Researcher: The target is a DUF995 domain-containing protein from Methylovirgula sp. 4M-Z18: MATAVAAIVPTAMAAQSETAKALAGKPLTGSELTQLYRNRTWIWDHGGGYFAAKDNTFNAWSGKGSSASYGEGVWFTASGGRLCFDAEWHSAQGNAPALTCFSHREKNGVIYQRREPAGAWYIFKHARVKHDDAYLKLQLGDRVAGHIPRIKERLASN

The starting design is a 71-residue minibinder: SLSRPLTPEERAEQRELRREFERAYRRYRRRNDDEHIARAYLHIRRRLSAPGASRRETREAVRLFFEQIGE

Where do they meet?

Modeller: Mostly on the target's strands. Binder helix 2 runs past target D55, N56 and V74 to the acidic pair D86 and E88, and the following loop reaches target P97. Helix 3 covers target F76, L99, S79 and R82. All structures here, and all verdicts on whether binding rises, falls or holds, come from computation rather than measurement.

Researcher: What does the first round's substitution, R47G, do?

Modeller: It is predicted to destabilize the complex severely. In helix 2, R47 forms a salt bridge with target D86 and rests against P97. Glycine can do neither and tends to weaken helices, which may explain why no reliable binding mode emerges. The starting design remains the incumbent, our best so far.

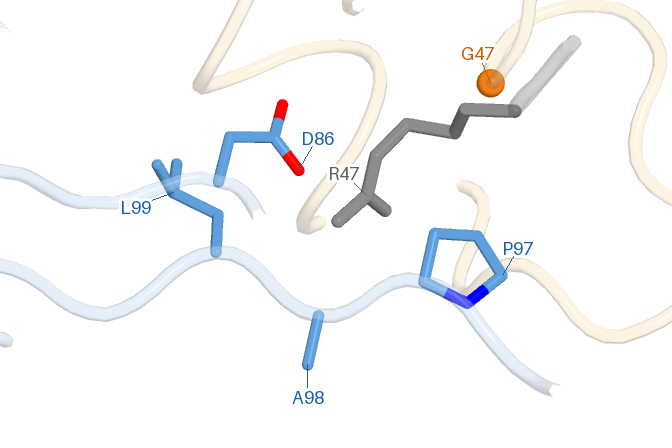
R47G near target D86 and P97, with the old side chain in gray, the new residue in orange and target residues in blue. In every panel, a dashed line is a polar contact in that particular model; a bond that most other predictions lack is treated as absent in the text.

Researcher: What about R63W, in helix 3?

Modeller: Affinity is expected to stay about the same. Binder R63 lies near target R82, a like charge. Tryptophan removes that pairing but finds no lasting contact, so the repulsion seems to cost little. The incumbent stands.

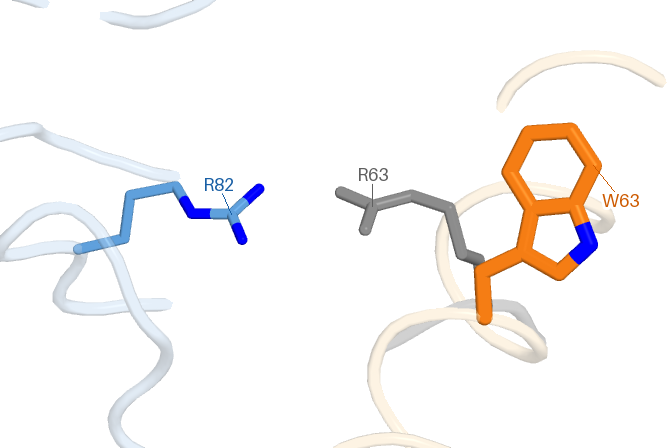
R63W beside target R82.

Researcher: And H43L, in helix 2?

Modeller: That is predicted to stabilize the complex, and it gives us a new incumbent. Histidine hydrogen-bonds to the side chain and backbone of target D86 and touches A87 and E88. Leucine instead settles against target G73 and V74. Nonpolar packing there apparently outweighs the lost hydrogen bonds.

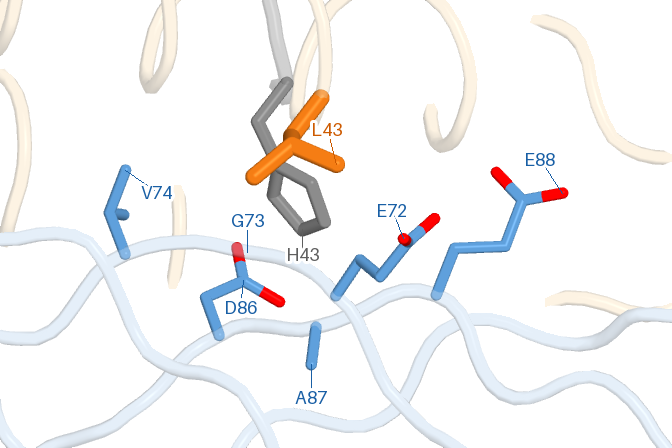
H43L with target G73, V74, D86 and E88.

Researcher: How does H36Q/A50Q compare with that?

Modeller: The pair is expected to reduce affinity, so we keep the incumbent. In helix 2, H36 leans on target N56, and glutamine touches both D55 and N56. In the loop, A50 has no persistent partner, while Q50 reaches target P97. Added contacts don't explain a loss, and this round cannot separate the two substitutions.

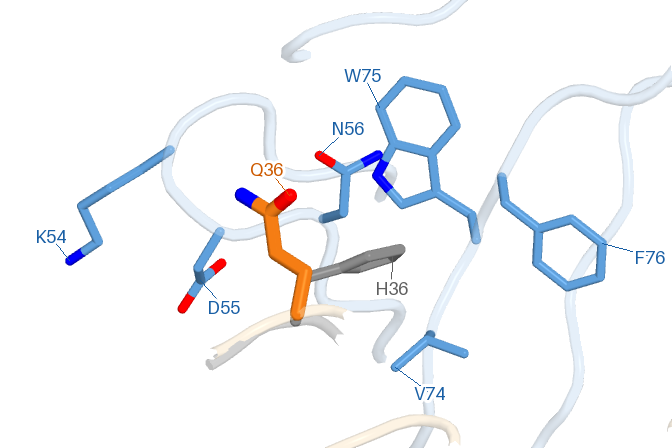
H36Q near target D55 and N56.

Researcher: What happens with A53V, in the loop?

Modeller: The complex is predicted to be destabilized, and valine is dropped. It meets target P97 more fully than alanine, which only grazes it, but binder R39 loses a salt bridge to target D55. Perhaps the branched side chain shifts the binder at the expense of that distant contact.

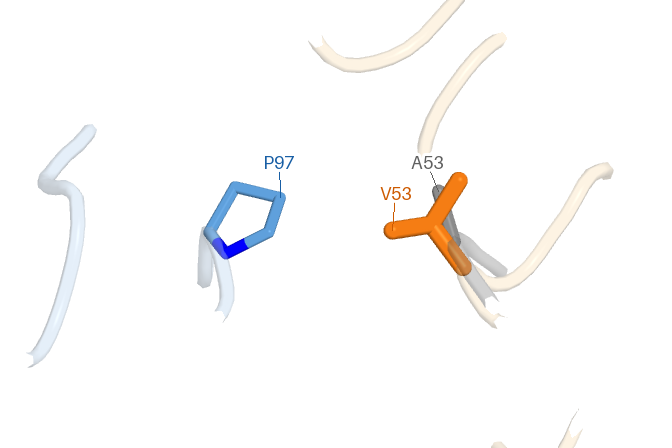
A53V beside target P97.

Researcher: Next, R47K/R63M/E67D?

Modeller: Expected affinity falls sharply, with no dependable pose, and nothing is kept. Lysine retains the charge of R47 but lacks its broad guanidinium group for pairing with target D86. Methionine removes the like charge near target R82. In helix 3, E67 bridges to R82, hydrogen-bonds to target S79 and touches A78, and aspartate may be too short for that. The blame cannot be assigned to any one.

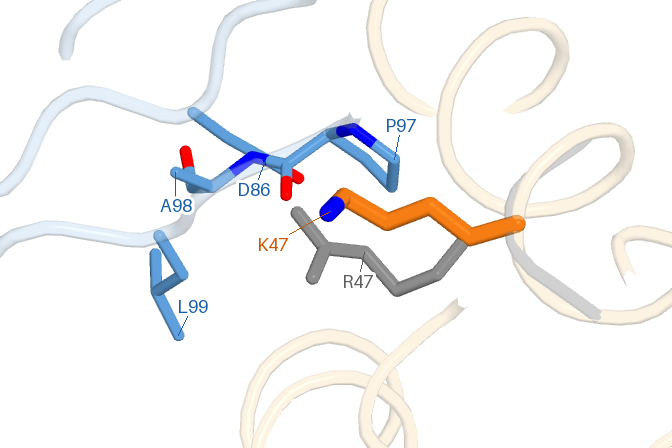
R47K near target D86 and P97, with the variant laid onto the earlier design's pose.

Researcher: What comes of A40I/G52S?

Modeller: Together they are expected to enhance affinity, and both join the incumbent. In helix 2, A40 just brushes target V74, whereas isoleucine lies against V74 and F76, a natural nonpolar match. In the loop, G52 has no stable contact, but serine hydrogen-bonds to the backbone of target N95 and touches A96. Binder Q68 also gains a hydrogen bond to the backbone of target T77. Either substitution, or both, could account for the gain.

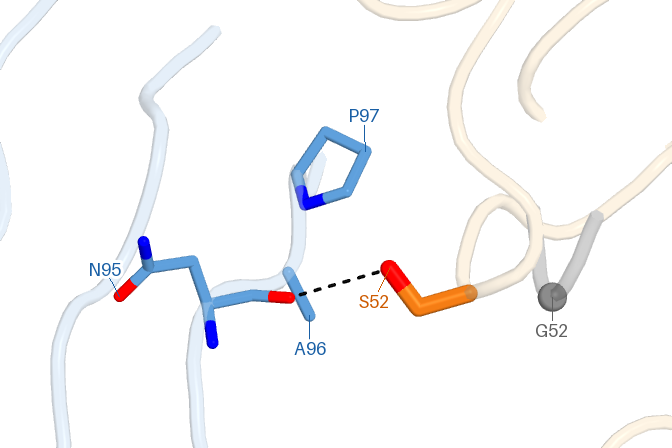
G52S with target N95, A96 and P97.

Researcher: And I44R/R47G/E67D?

Modeller: A large destabilization is predicted, and the binder cannot be placed with confidence. I44, in helix 2, only skims target D86. Arginine there might seem able to stand in for R47, but it brings no rescue in this combination. R47G was already damaging alone, so we learn little about I44R, or about shortening E67 beside target S79 and R82. The incumbent holds.

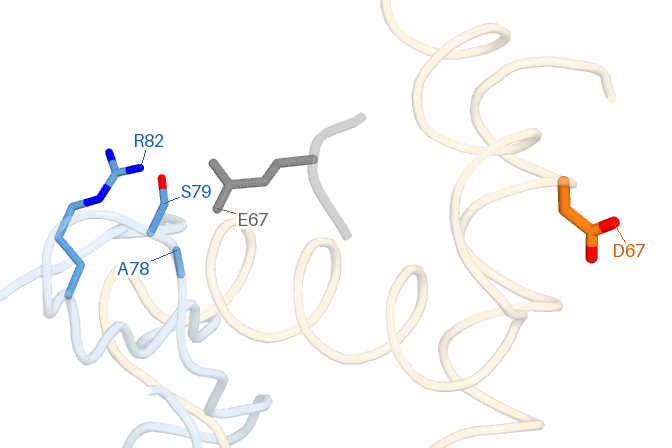
E67D near target A78, S79 and R82, with the variant laid onto the earlier design's pose.

Researcher: How about E57Q/R63Y, both in helix 3?

Modeller: They are predicted to leave stability essentially unchanged, and are not adopted. Glutamine keeps the hydrogen bond that E57 makes to the backbone of target L99 and adds packing there, suggesting the charge is dispensable. Tyrosine removes the like charge near target R82 without finding a partner, while binder E60 loses its salt bridge to R82. Small gains and losses may cancel.

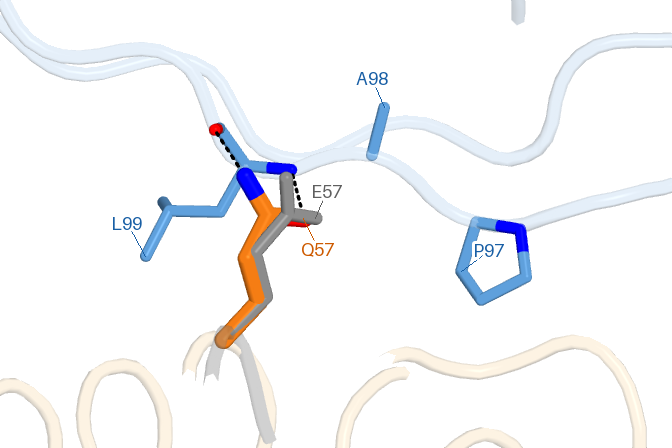
E57Q with target P97, A98 and L99.

Researcher: What does D34S/L43R/A50Q do?

Modeller: This set is predicted to stabilize the complex and becomes the incumbent. L43 touches target G73 and V74. Arginine keeps V74 and adds salt bridges to both D86 and E88, its long stem and charged tip suiting a nonpolar patch beside acids. Q50, unlike alanine, hydrogen-bonds to target E88 and rests on P97. Loop position 34 has no regular contact before or after. Elsewhere, binder E57 gains packing on target L99, and Q68 loses it on F76. R43 is a plausible driver, but it is not isolated.

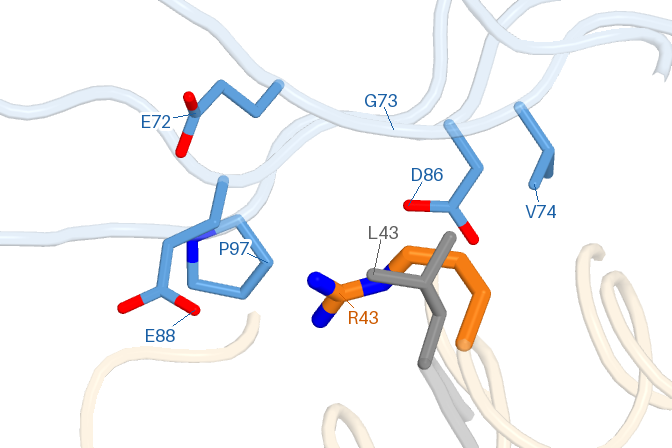
L43R with target G73, V74, D86 and E88.

Researcher: Then R46Q/Q50M/E60G?

Modeller: These are expected to reduce affinity and are set aside. In helix 2, the salt bridge from R46 to target E88 becomes a hydrogen bond. Methionine lies against target E88, A96 and P97 but gives up the hydrogen bond of Q50. In helix 3, glycine loses the bridge from E60 to target R82 and most of its contact with L99. Extra packing, including binder R43 against E88, apparently cannot repay the polar losses.

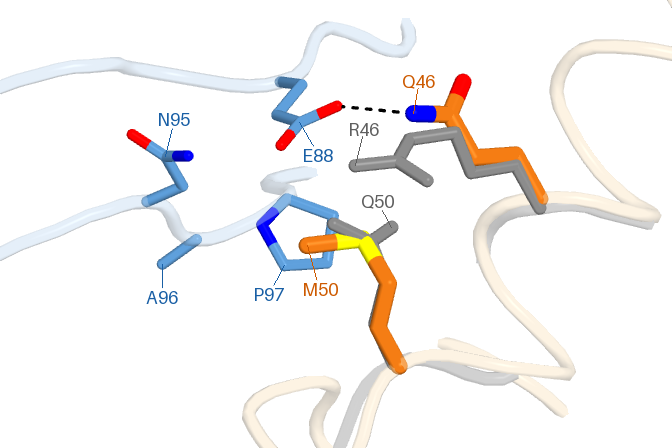
Q50M and R46Q near target E88, A96 and P97.

Researcher: What about R47F/E57Y?

Modeller: The complex is predicted to be strongly destabilized, with no trustworthy pose, so the incumbent stays. Phenylalanine might cover target P97, but it cannot replace the salt bridge from R47 to D86. Tyrosine may be too bulky where E57 meets the backbone of target L99. Either could be responsible.

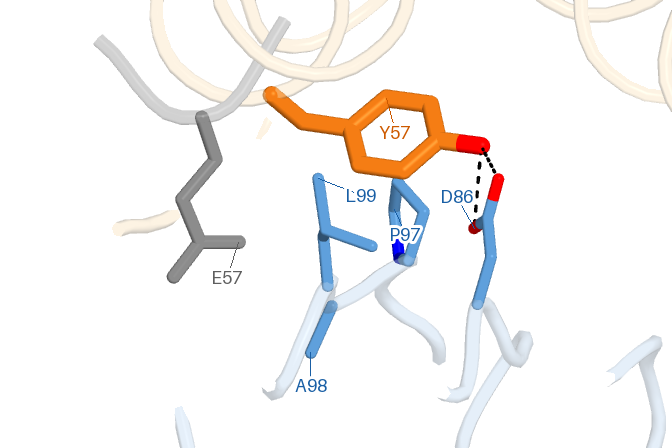
E57Y near target P97, A98 and L99.

Researcher: And E57Y/E67Q?

Modeller: Affinity is expected to drop steeply, and neither is retained. No convincing pose appears even with R47 intact. Tyrosine again replaces the contact with target L99, while glutamine at 67 could still hydrogen-bond to target S79 but cannot form a salt bridge with R82. Both are suspect, though neither is tested alone.

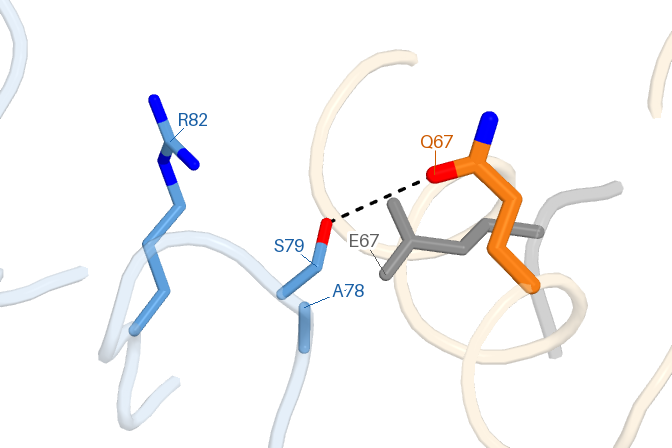
E67Q near target A78, S79 and R82.

Researcher: How does I40L/R43Q/S52P fare?

Modeller: It is predicted to destabilize the complex, leaving the incumbent in place. Leucine keeps the contact of I40 with target F76 and also reaches V74. Q43 touches target D86 and A87 but forfeits both of arginine's salt bridges. Proline loses the hold of S52 on target N95 and A96, and binder Q50 and A53 slip off P97, with Q50 also releasing E88. Those losses probably outweigh new packing by binder E57 on target A98 and Q68 on F76.

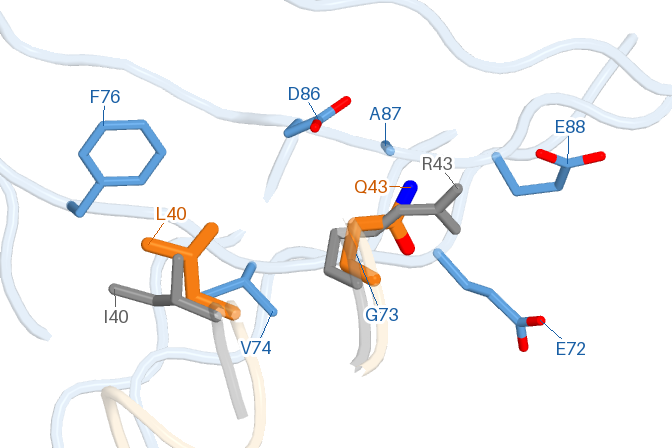
R43Q and I40L with target V74, F76, D86 and E88.

Researcher: What about L2W/S52Y?

Modeller: A large reduction in affinity is expected, so both are discarded. Position 2, near the binder's N-terminus, has no consistent target contact either way. Tyrosine at 52 scarcely reaches target N95, losing serine's hydrogen bond and its contact with A96, and binder L64 comes off target L99. The ring may be too large for this spot, though an indirect effect of W2 is possible.

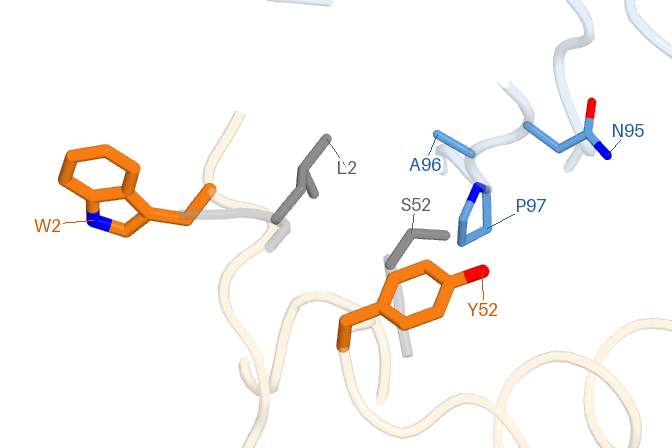
S52Y and L2W, with target N95, A96 and P97.

Researcher: And R39K/Q50R/A53V?

Modeller: The prediction is a greatly destabilized complex, and the incumbent survives. In helix 2, R39 hydrogen-bonds to the backbone of target D55 and packs against D55, T57 and V74, while lysine keeps only the D55 packing. R50 stays on target P97 and bridges to E88, but binder R43 and R46 lose their own bridges to it, perhaps through competition. V53 loses alanine's contact with P97, and S52 its hydrogen bond to target N95. Binder H36 and Q68 pick up target F76, apparently to little benefit.

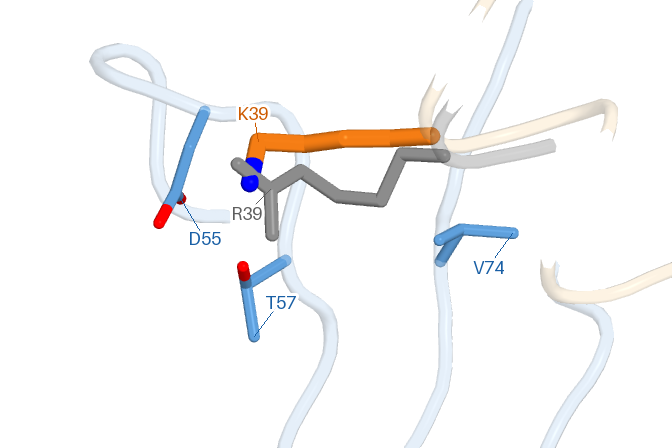
R39K near target D55, T57 and V74.

Researcher: Which design is best overall?

Modeller: The one carrying D34S/A40I/H43R/A50Q/G52S. It is expected to have much higher affinity than the start, and its interface is predicted with confidence: SLSRPLTPEERAEQRELRREFERAYRRYRRRNDSEHIARIYLRIRRRLSQPSASRRETREAVRLFFEQIGE

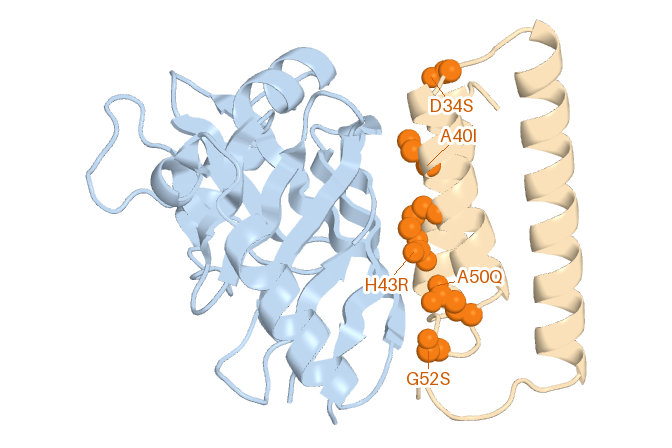
The whole final complex, with the target pale blue, the binder pale orange and side chains that differ from the start as orange spheres.

Researcher: So what does this target want from a binder?

Modeller: The predictions favor arginines at binder positions 43, 46 and 47 facing target D86 and E88, with another at 39 reaching D55. They favor nonpolar side chains at 40 and 64 against target F76 and L99, and glutamates at 60 and 67 facing R82. At 57, glutamate or glutamine can hydrogen-bond to the backbone of L99. The loop along target N95 to P97 seems best with glutamine at 50, serine at 52 and alanine at 53, while position 63 tolerates aromatic replacements.

They disfavor R47G and A53V, each tested alone. Evidence from combinations also argues against other replacements of R47, shortening or neutralizing E67, tyrosine at 52 or 57, and crowding another arginine around target E88.